User: Which surface of EutS, the bacterial microcompartment shell protein from Escherichia coli, does this nanobody cover?

Target sequence: MDKERIIQEFVPGKQVTLAHLIAHPGEELAKKIGVPDAGAIGIMTLTPGETAMIAGDLALKAADVHIGFLDRFSGALVIYGSVGAVEEALSQTVSGLGRLLNYTLCEMTKS

Starting nanobody: QVQLQESGGGLVQAGGSLRLSCAASGRIFSDNDNGWYRQAPGKEREFVATILPLDIIVYADSVKGRFTISRDNAKNTVYLQMNSLKPEDTAVYYCAATHIHDDSDTRELRVNEYWGQGTQVTVSS

Co-folded model of the target and the binder:
Amino acid sequence: MDKERIIQEFVPGKQVTLAHLIAHPGEELAKKIGVPDAGAIGIMTLTPGETAMIAGDLALKAADVHIGFLDRFSGALVIYGSVGAVEEALSQTVSGLGRLLNYTLCEMTKS
Amino acid sequence: QVQLQESGGGLVQAGGSLRLSCAASGRIFSDNDNGWYRQAPGKEREFVATILPLDIIVYADSVKGRFTISRDNAKNTVYLQMNSLKPEDTAVYYCAATHIHDDSDTRELRVNEYWGQGTQVTVSS
């Protein structure tokens, strides 16, 4: 009856909860989010909320992308640029948070 | 150049209400986080509430349900409605505007912060 389930060590409250790439977003979506018409939009949500600042810094260093929106309180980041740049920025940011800061990660998704 | 000016502070009894205003000049208001912070004597400045682009609103736990932030983009003004005030709410209240963006030439994250001079709120028991 002594059962311990240690599947993965989580650092409480440190995680990437969403990493998503939208290729070739339509004009209506881009306007609603407040970003220029771009090749792609990248969206991340992170906990704790201030991680959005770290994620924004990592993304800018990783590829030629721009900050569309950054919410340091609830932990949301929107970036934009070419499809390749956004993909690279999201990939490197997620990897960096996991490797350097021990965040729990999620898989990147695309649409 | 952004300048921020708070008004509406004063003395009020516990359970009372005050409405703070923060008038901004010289900038594109909707691109900023516009928020309120407070500092009691001998304490660090603490977050109270902010309204972000896309009208996303965040409150500190200590004020949820009692304080309401809003803005009027036509007047470049942010408001903080403070209800059910407690003596613990006594502080100098500051409004702040924060713009977080990238520098495309350097690929650096840039943070520009602008602060008002503060307005005193005193809640008597």

Reply: In the model, it covers a stretch of EutS strand from H66 to D71, the adjoining loop bearing R72 and F73, and nearby helix residues including I33, M53 and L60. The binder's CDR2 loop lies over target F69, its CDR3 loop reaches from target R72 across to L60, and part of its framework meets the target loop. Numbering is sequential along each chain, with no antibody scheme.

All structures and outcomes here are computed rather than measured, with each effect drawn from a comparison of predicted interfaces. Each candidate is judged against the parent, meaning the best design so far.

User: Where does the D102T candidate land relative to the starting design?

Reply: Far below it in the predictions. Binder D102, in CDR3, rests against target L60, H66 and I67, and hydrogen-bonds to H66 and the backbone of I67. With threonine, the model cannot place the binder reliably. A neutral side chain that branches close to the backbone may be unable to reproduce those bonds.

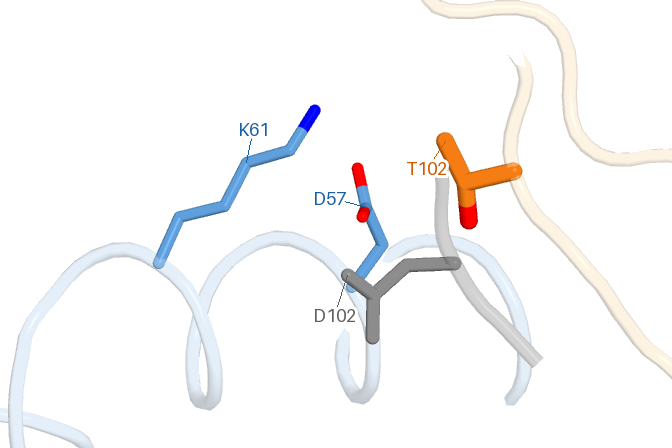
D102T is shown near target D57 and K61, with the old binder laid onto the new pose, the old side chain gray, the new one orange and target residues blue. Throughout, dashed lines are the polar contacts of just the one model drawn; some don't hold up in repeat predictions, and the text doesn't count them.

User: Does D102E make this a better or a worse binder?

Reply: A far worse one, as predicted by the model. Glutamate keeps the negative charge, yet no dependable binding arrangement emerges. Its extra methylene plausibly carries the carboxylate past the spot where aspartate meets target H66 and I67, so charge alone seems insufficient.

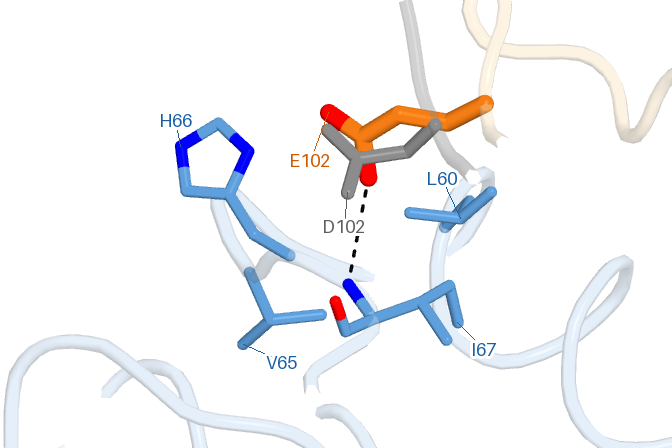
D102E is shown with target L60, V65, H66 and I67.

User: Does D102R push the affinity up or down?

Reply: Predicted affinity goes sharply down. Arginine replaces a short acid with a long, positive side chain, and the resulting complex is too uncertain to read contacts from. Both its size and its charge probably suit the site beside target H66 poorly.

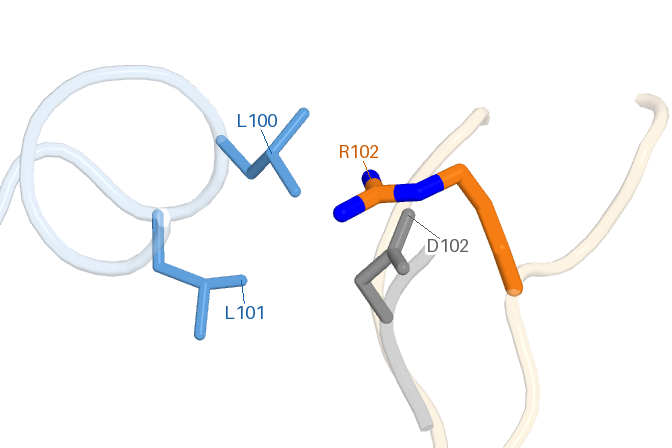
D102R is shown with target L100 and L101, with the old binder laid onto the new pose.

User: Where does P53I land relative to the parent?

Reply: Far below it, by prediction, so the starting design remains the parent. Binder P53, in CDR2, lies against target F69. Isoleucine is also hydrophobic, but leaves the binder without a trustworthy placement. Proline's ring restricts the backbone, and may be holding CDR2 in a shape that fits this surface.

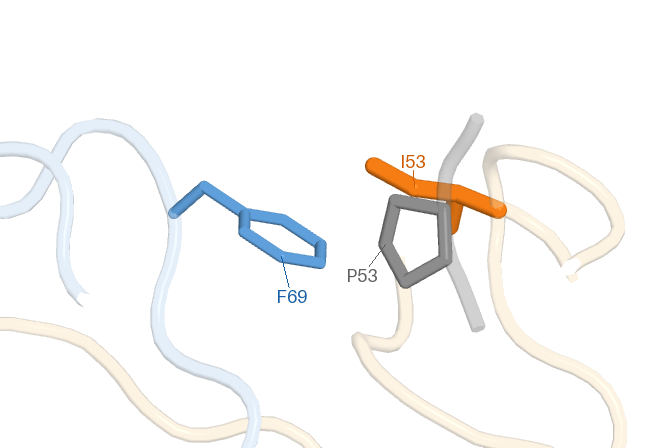
P53I is shown with target F69.

User: Is the binder better or worse with L52N?

Reply: It is predicted to be better, and this candidate becomes the parent. Leucine at this CDR2 position touches target F69, D71 and F73. Asparagine gives up F73, stays against the other two, and adds hydrogen bonds to target D71 and S74. The likely benefit is that an amide satisfies polar groups that leucine can only cover.

Elsewhere, binder Y37 gains contact with target F73, binder I56 leaves target F69, and binder D33 comes up against target D71, bringing two negative charges close.

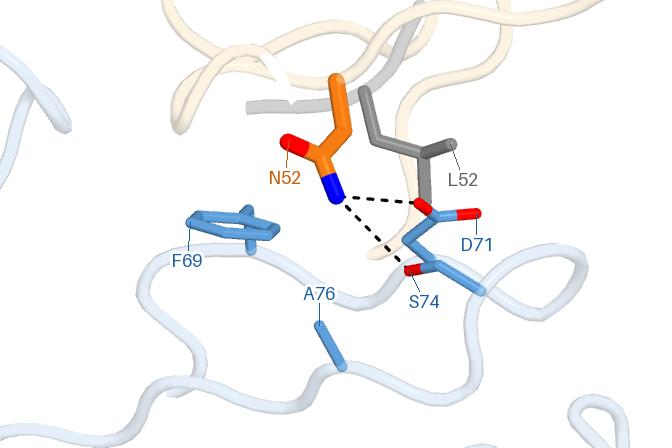
L52N is shown with target F69, D71, S74 and A76, with the old binder laid onto the new pose.

User: Which way does T50M move the affinity?

Reply: Down, in the model. Binder T50, in CDR2, sits against target F73. Methionine keeps that contact and reaches target D71 too, but binder V58 loses its contact with F73. The longer side chain may crowd a neighbour away from the aromatic ring.

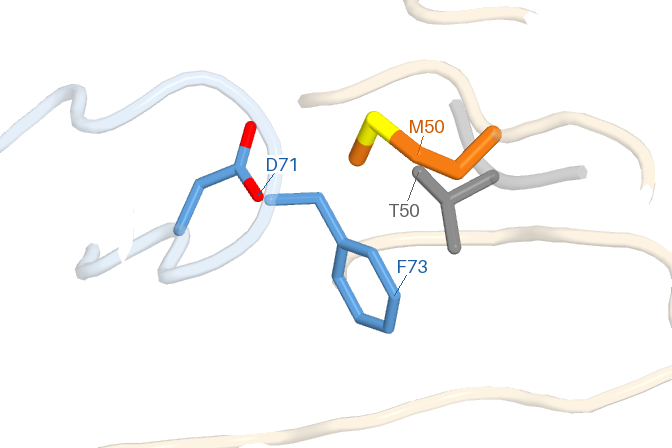
T50M is shown with target D71 and F73.

User: How does the D102N candidate rank against the parent?

Reply: Below it, computationally. Asparagine preserves aspartate's contacts with target L60, H66 and I67, hydrogen bonds included. Along CDR3, binder H99 gains a hydrogen bond to the backbone of target G68, while binder L109 loses target M53, D57 and L70. Together with the other edits here, this suggests that aspartate's shape maintains the local fit, while its charge may strengthen the bonds or help seat the loop.

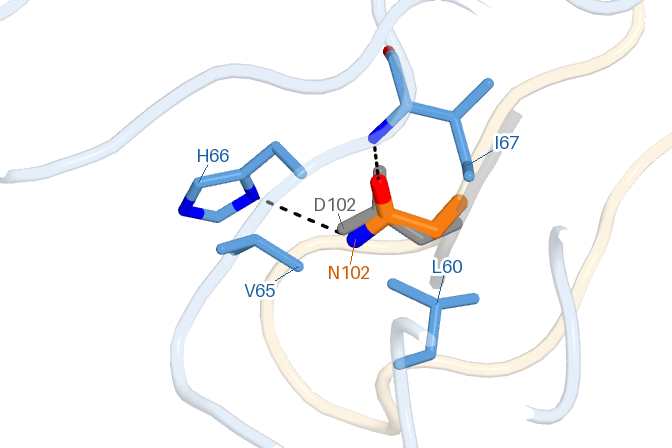
D102N is shown with target L60, V65, H66 and I67.

User: Does N52D give a better or a worse binder?

Reply: A worse one is predicted, so N52 stays. Aspartate still touches target F69 and D71, but loses the hydrogen bonds to D71 and S74 and sets a negative charge beside D71. Unlike asparagine, it has no side-chain NH to donate, which probably matters next to an acid. Binder Y37 also loses target F73, and binder L54 shifts from target I33 and F69 to K32.

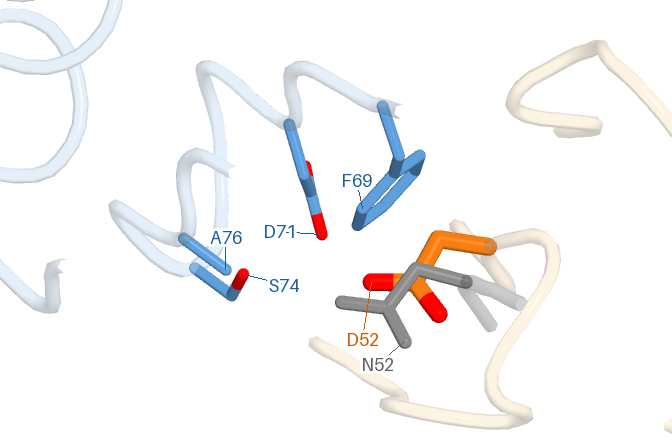
N52D is shown with target F69, D71, S74 and A76.

User: Does T98E raise or lower the affinity?

Reply: It raises the predicted affinity slightly, and the edit is carried forward. Threonine at this CDR3 position only grazes target R72. Glutamate lies against that arginine and forms a salt bridge with it, so added reach and a complementary polar end are plausible reasons for the small gain.

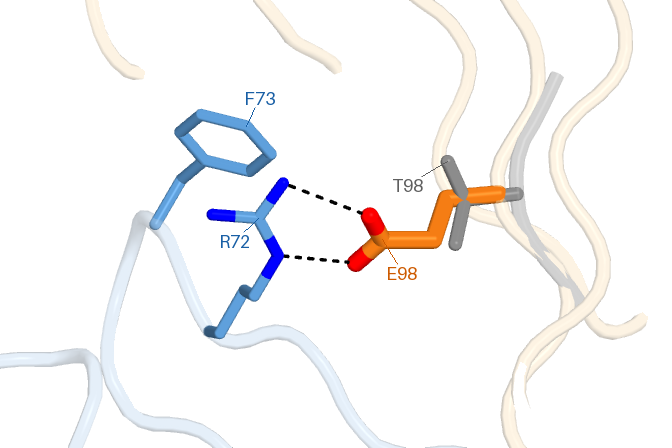
T98E is shown with target R72 and F73.

User: Where does I100L fall relative to the parent?

Reply: Below it in the predictions. Both side chains at this CDR3 position touch target M53 and L70, so the contacts do not explain the drop. Isoleucine's branching may fit this hydrophobic patch better, but that is conjecture.

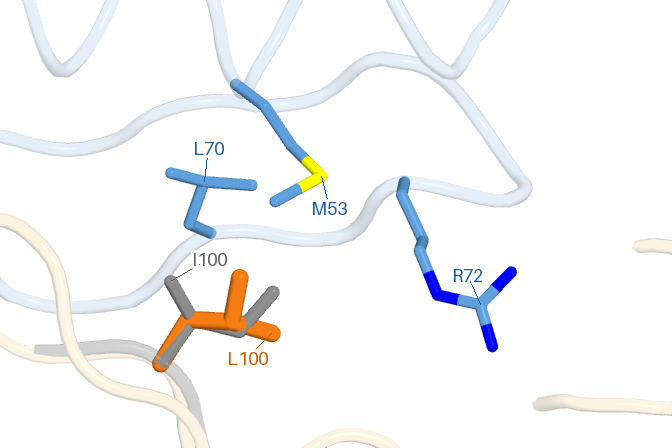
I100L is shown with target M53, L70 and R72.

User: Does P53L leave the binder better or worse?

Reply: Worse, according to the model. In this parent, binder P53 touches target I33 and F69, whereas leucine keeps only F69. Binder L54 trades those same two residues for target K32, and binder D55 loses its salt bridge to K32. New contacts from binder D33 to target F69 and binder I100 to target R72 do not appear to compensate. As with isoleucine, losing proline seems to unsettle CDR2.

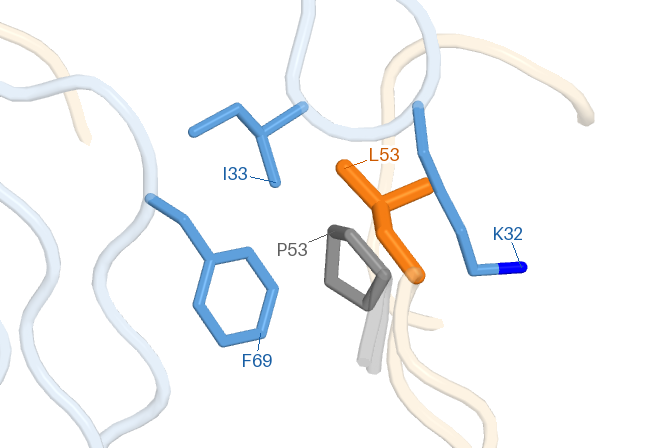
P53L is shown with target K32, I33 and F69.

User: Does affinity go up or down with D31N?

Reply: Slightly up, by prediction, making this candidate the parent. Binder D31, in CDR1, brushes target I33, G68 and F69. Asparagine does the same and lightly touches target G34 as well. Such faint contacts offer little explanation, though a neutral amide may be easier than a charge to accommodate beside hydrophobic residues.

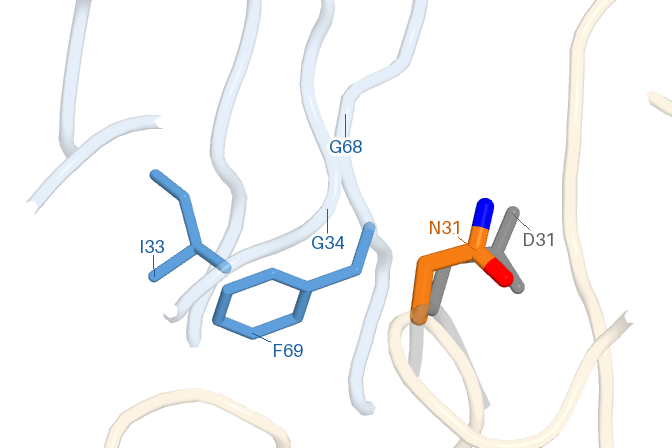
D31N is shown with target I33, G34, G68 and F69.

User: Where does the H101Y candidate stand against the parent?

Reply: On par in the model, so the edit is not kept. Histidine and tyrosine at this CDR3 position both merely skim target I67, and the larger ring appears to find nothing more to hold. Binder N31 settles against target G34, with no clear benefit.

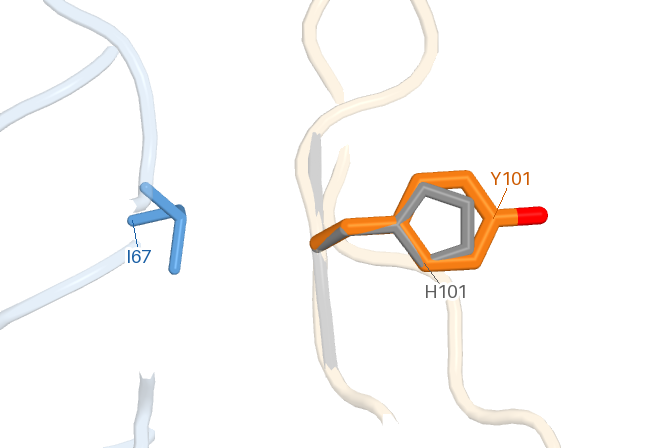
H101Y is shown with target I67.

User: Is the E98Q candidate a better or a worse binder?

Reply: Neither; it is predicted to stay comparable, and the parent keeps E98. Glutamine replaces the salt bridge to target R72 with a hydrogen bond, while binder I100 gains contact with R72 and binder N31 with target G34. A long polar side chain that engages the arginine seems sufficient even without a charge.

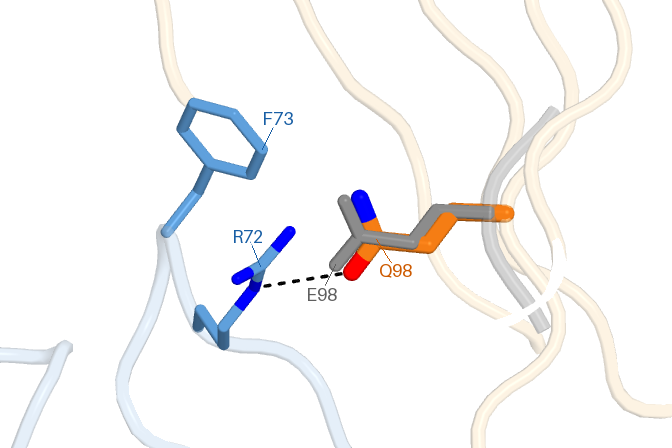
E98Q is shown with target R72 and F73.

User: Which way does E98A push the affinity?

Reply: Computed affinity goes down. Alanine scarcely reaches target R72, and the salt bridge disappears with no hydrogen bond in its place. Binder N31 and I100 gain the same contacts as in the glutamine candidate, and binder R71 comes near the like-charged target K32. The comparison with threonine, glutamate and glutamine suggests that a polar link to R72 is what this position contributes.

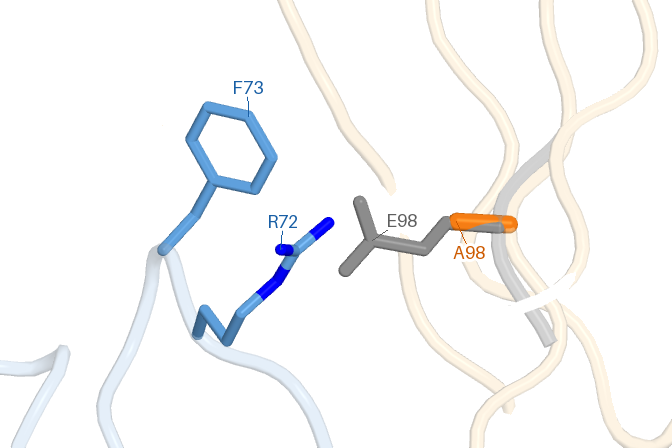
E98A is shown with target R72 and F73.

User: Where does R107S land relative to the parent?

Reply: About level in the predictions, and R107 stays. This CDR3 arginine hydrogen-bonds to the backbone of target L60, A63 and V65 and forms a salt bridge with target D64. Serine retains only a glancing contact with L60. Meanwhile, binder S30 gains a hydrogen bond to the backbone of target G34, and binder E44 touches target R5 and makes a backbone hydrogen bond to it. Those gains may offset the loss, or the arginine's bonds may be worth less than they look because water competes for the same groups.

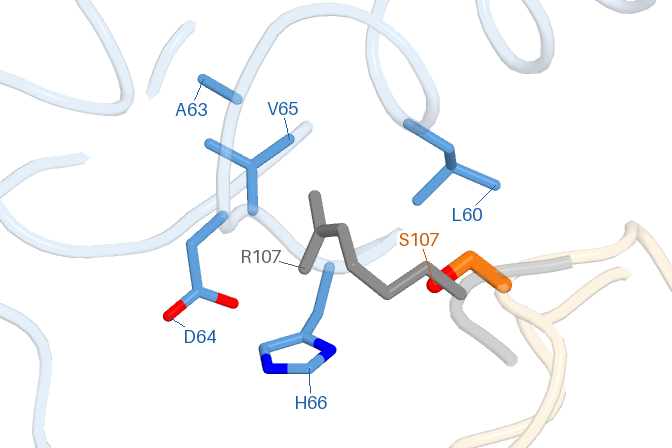
R107S is shown with target L60, A63, D64, V65 and H66.

User: Does D33T make the binder better or worse?

Reply: Better, in the model, and the edit is kept. Binder D33, in CDR1, presses against target D71, acid beside acid. Threonine maintains the contact without the charge and also touches target F73. Relief of repulsion is a likely reason, perhaps helped by threonine's methyl group suiting the aromatic neighbour.

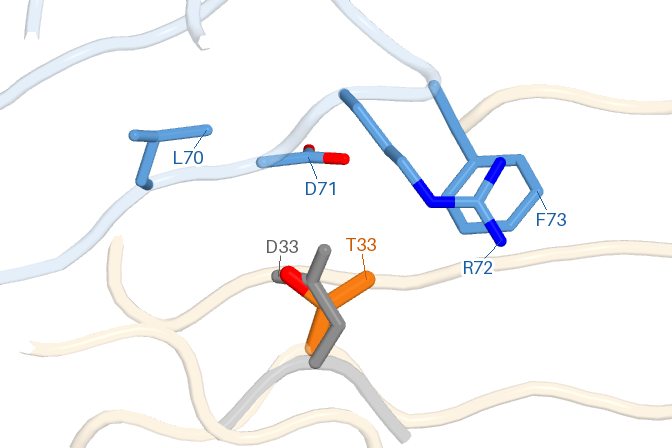
D33T is shown with target L70, D71, R72 and F73.

User: Which design ranks best overall?

Reply: The candidate carrying L52N, T98E, D31N and D33T. It is predicted to be far better than the start, and its interface is modelled with confidence.

Its sequence: QVQLQESGGGLVQAGGSLRLSCAASGRIFSNNTNGWYRQAPGKEREFVATINPLDIIVYADSVKGRFTISRDNAKNTVYLQMNSLKPEDTAVYYCAAEHIHDDSDTRELRVNEYWGQGTQVTVSS

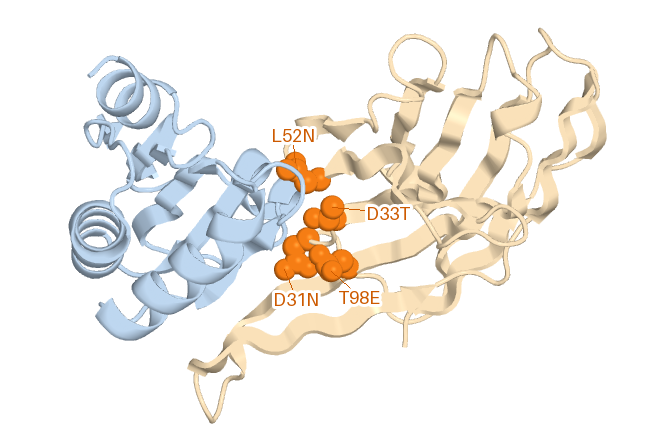
The whole final complex is shown with EutS pale blue, the binder pale orange and the side chains that differ from the start as orange spheres.

User: What does this target want from a binder?

Reply: The predictions favor closely fitted polar side chains around its hydrophobic patches. At target H66 and I67, they favor aspartate at binder position 102, where even asparagine falls short. Beside target D71, they favor neutral polar residues, with asparagine at binder position 52 for hydrogen bonding and threonine at 33. Target R72 is best met by a long polar side chain at binder position 98, either glutamate or glutamine. Asparagine is mildly preferred at binder position 31, and in the final model it bonds to the backbone of target G68.

For hydrophobic contact, they favor binder P53 against target I33 and F69, binder I100 against target M53 and L70, and the compact binder T50 beside target F73. Binder Y37, F47 and V58 also surround F73, and binder L109 covers the patch around target L60, though no edit tests these directly. Binder positions 101 and 107 each tolerate the one replacement tried.

The predictions argue against placing acids beside target D71, replacing binder D102 or P53, lengthening binder T50 to methionine, or shortening binder E98 to alanine. Even an exchange as mild as I100L carries a predicted cost on this surface.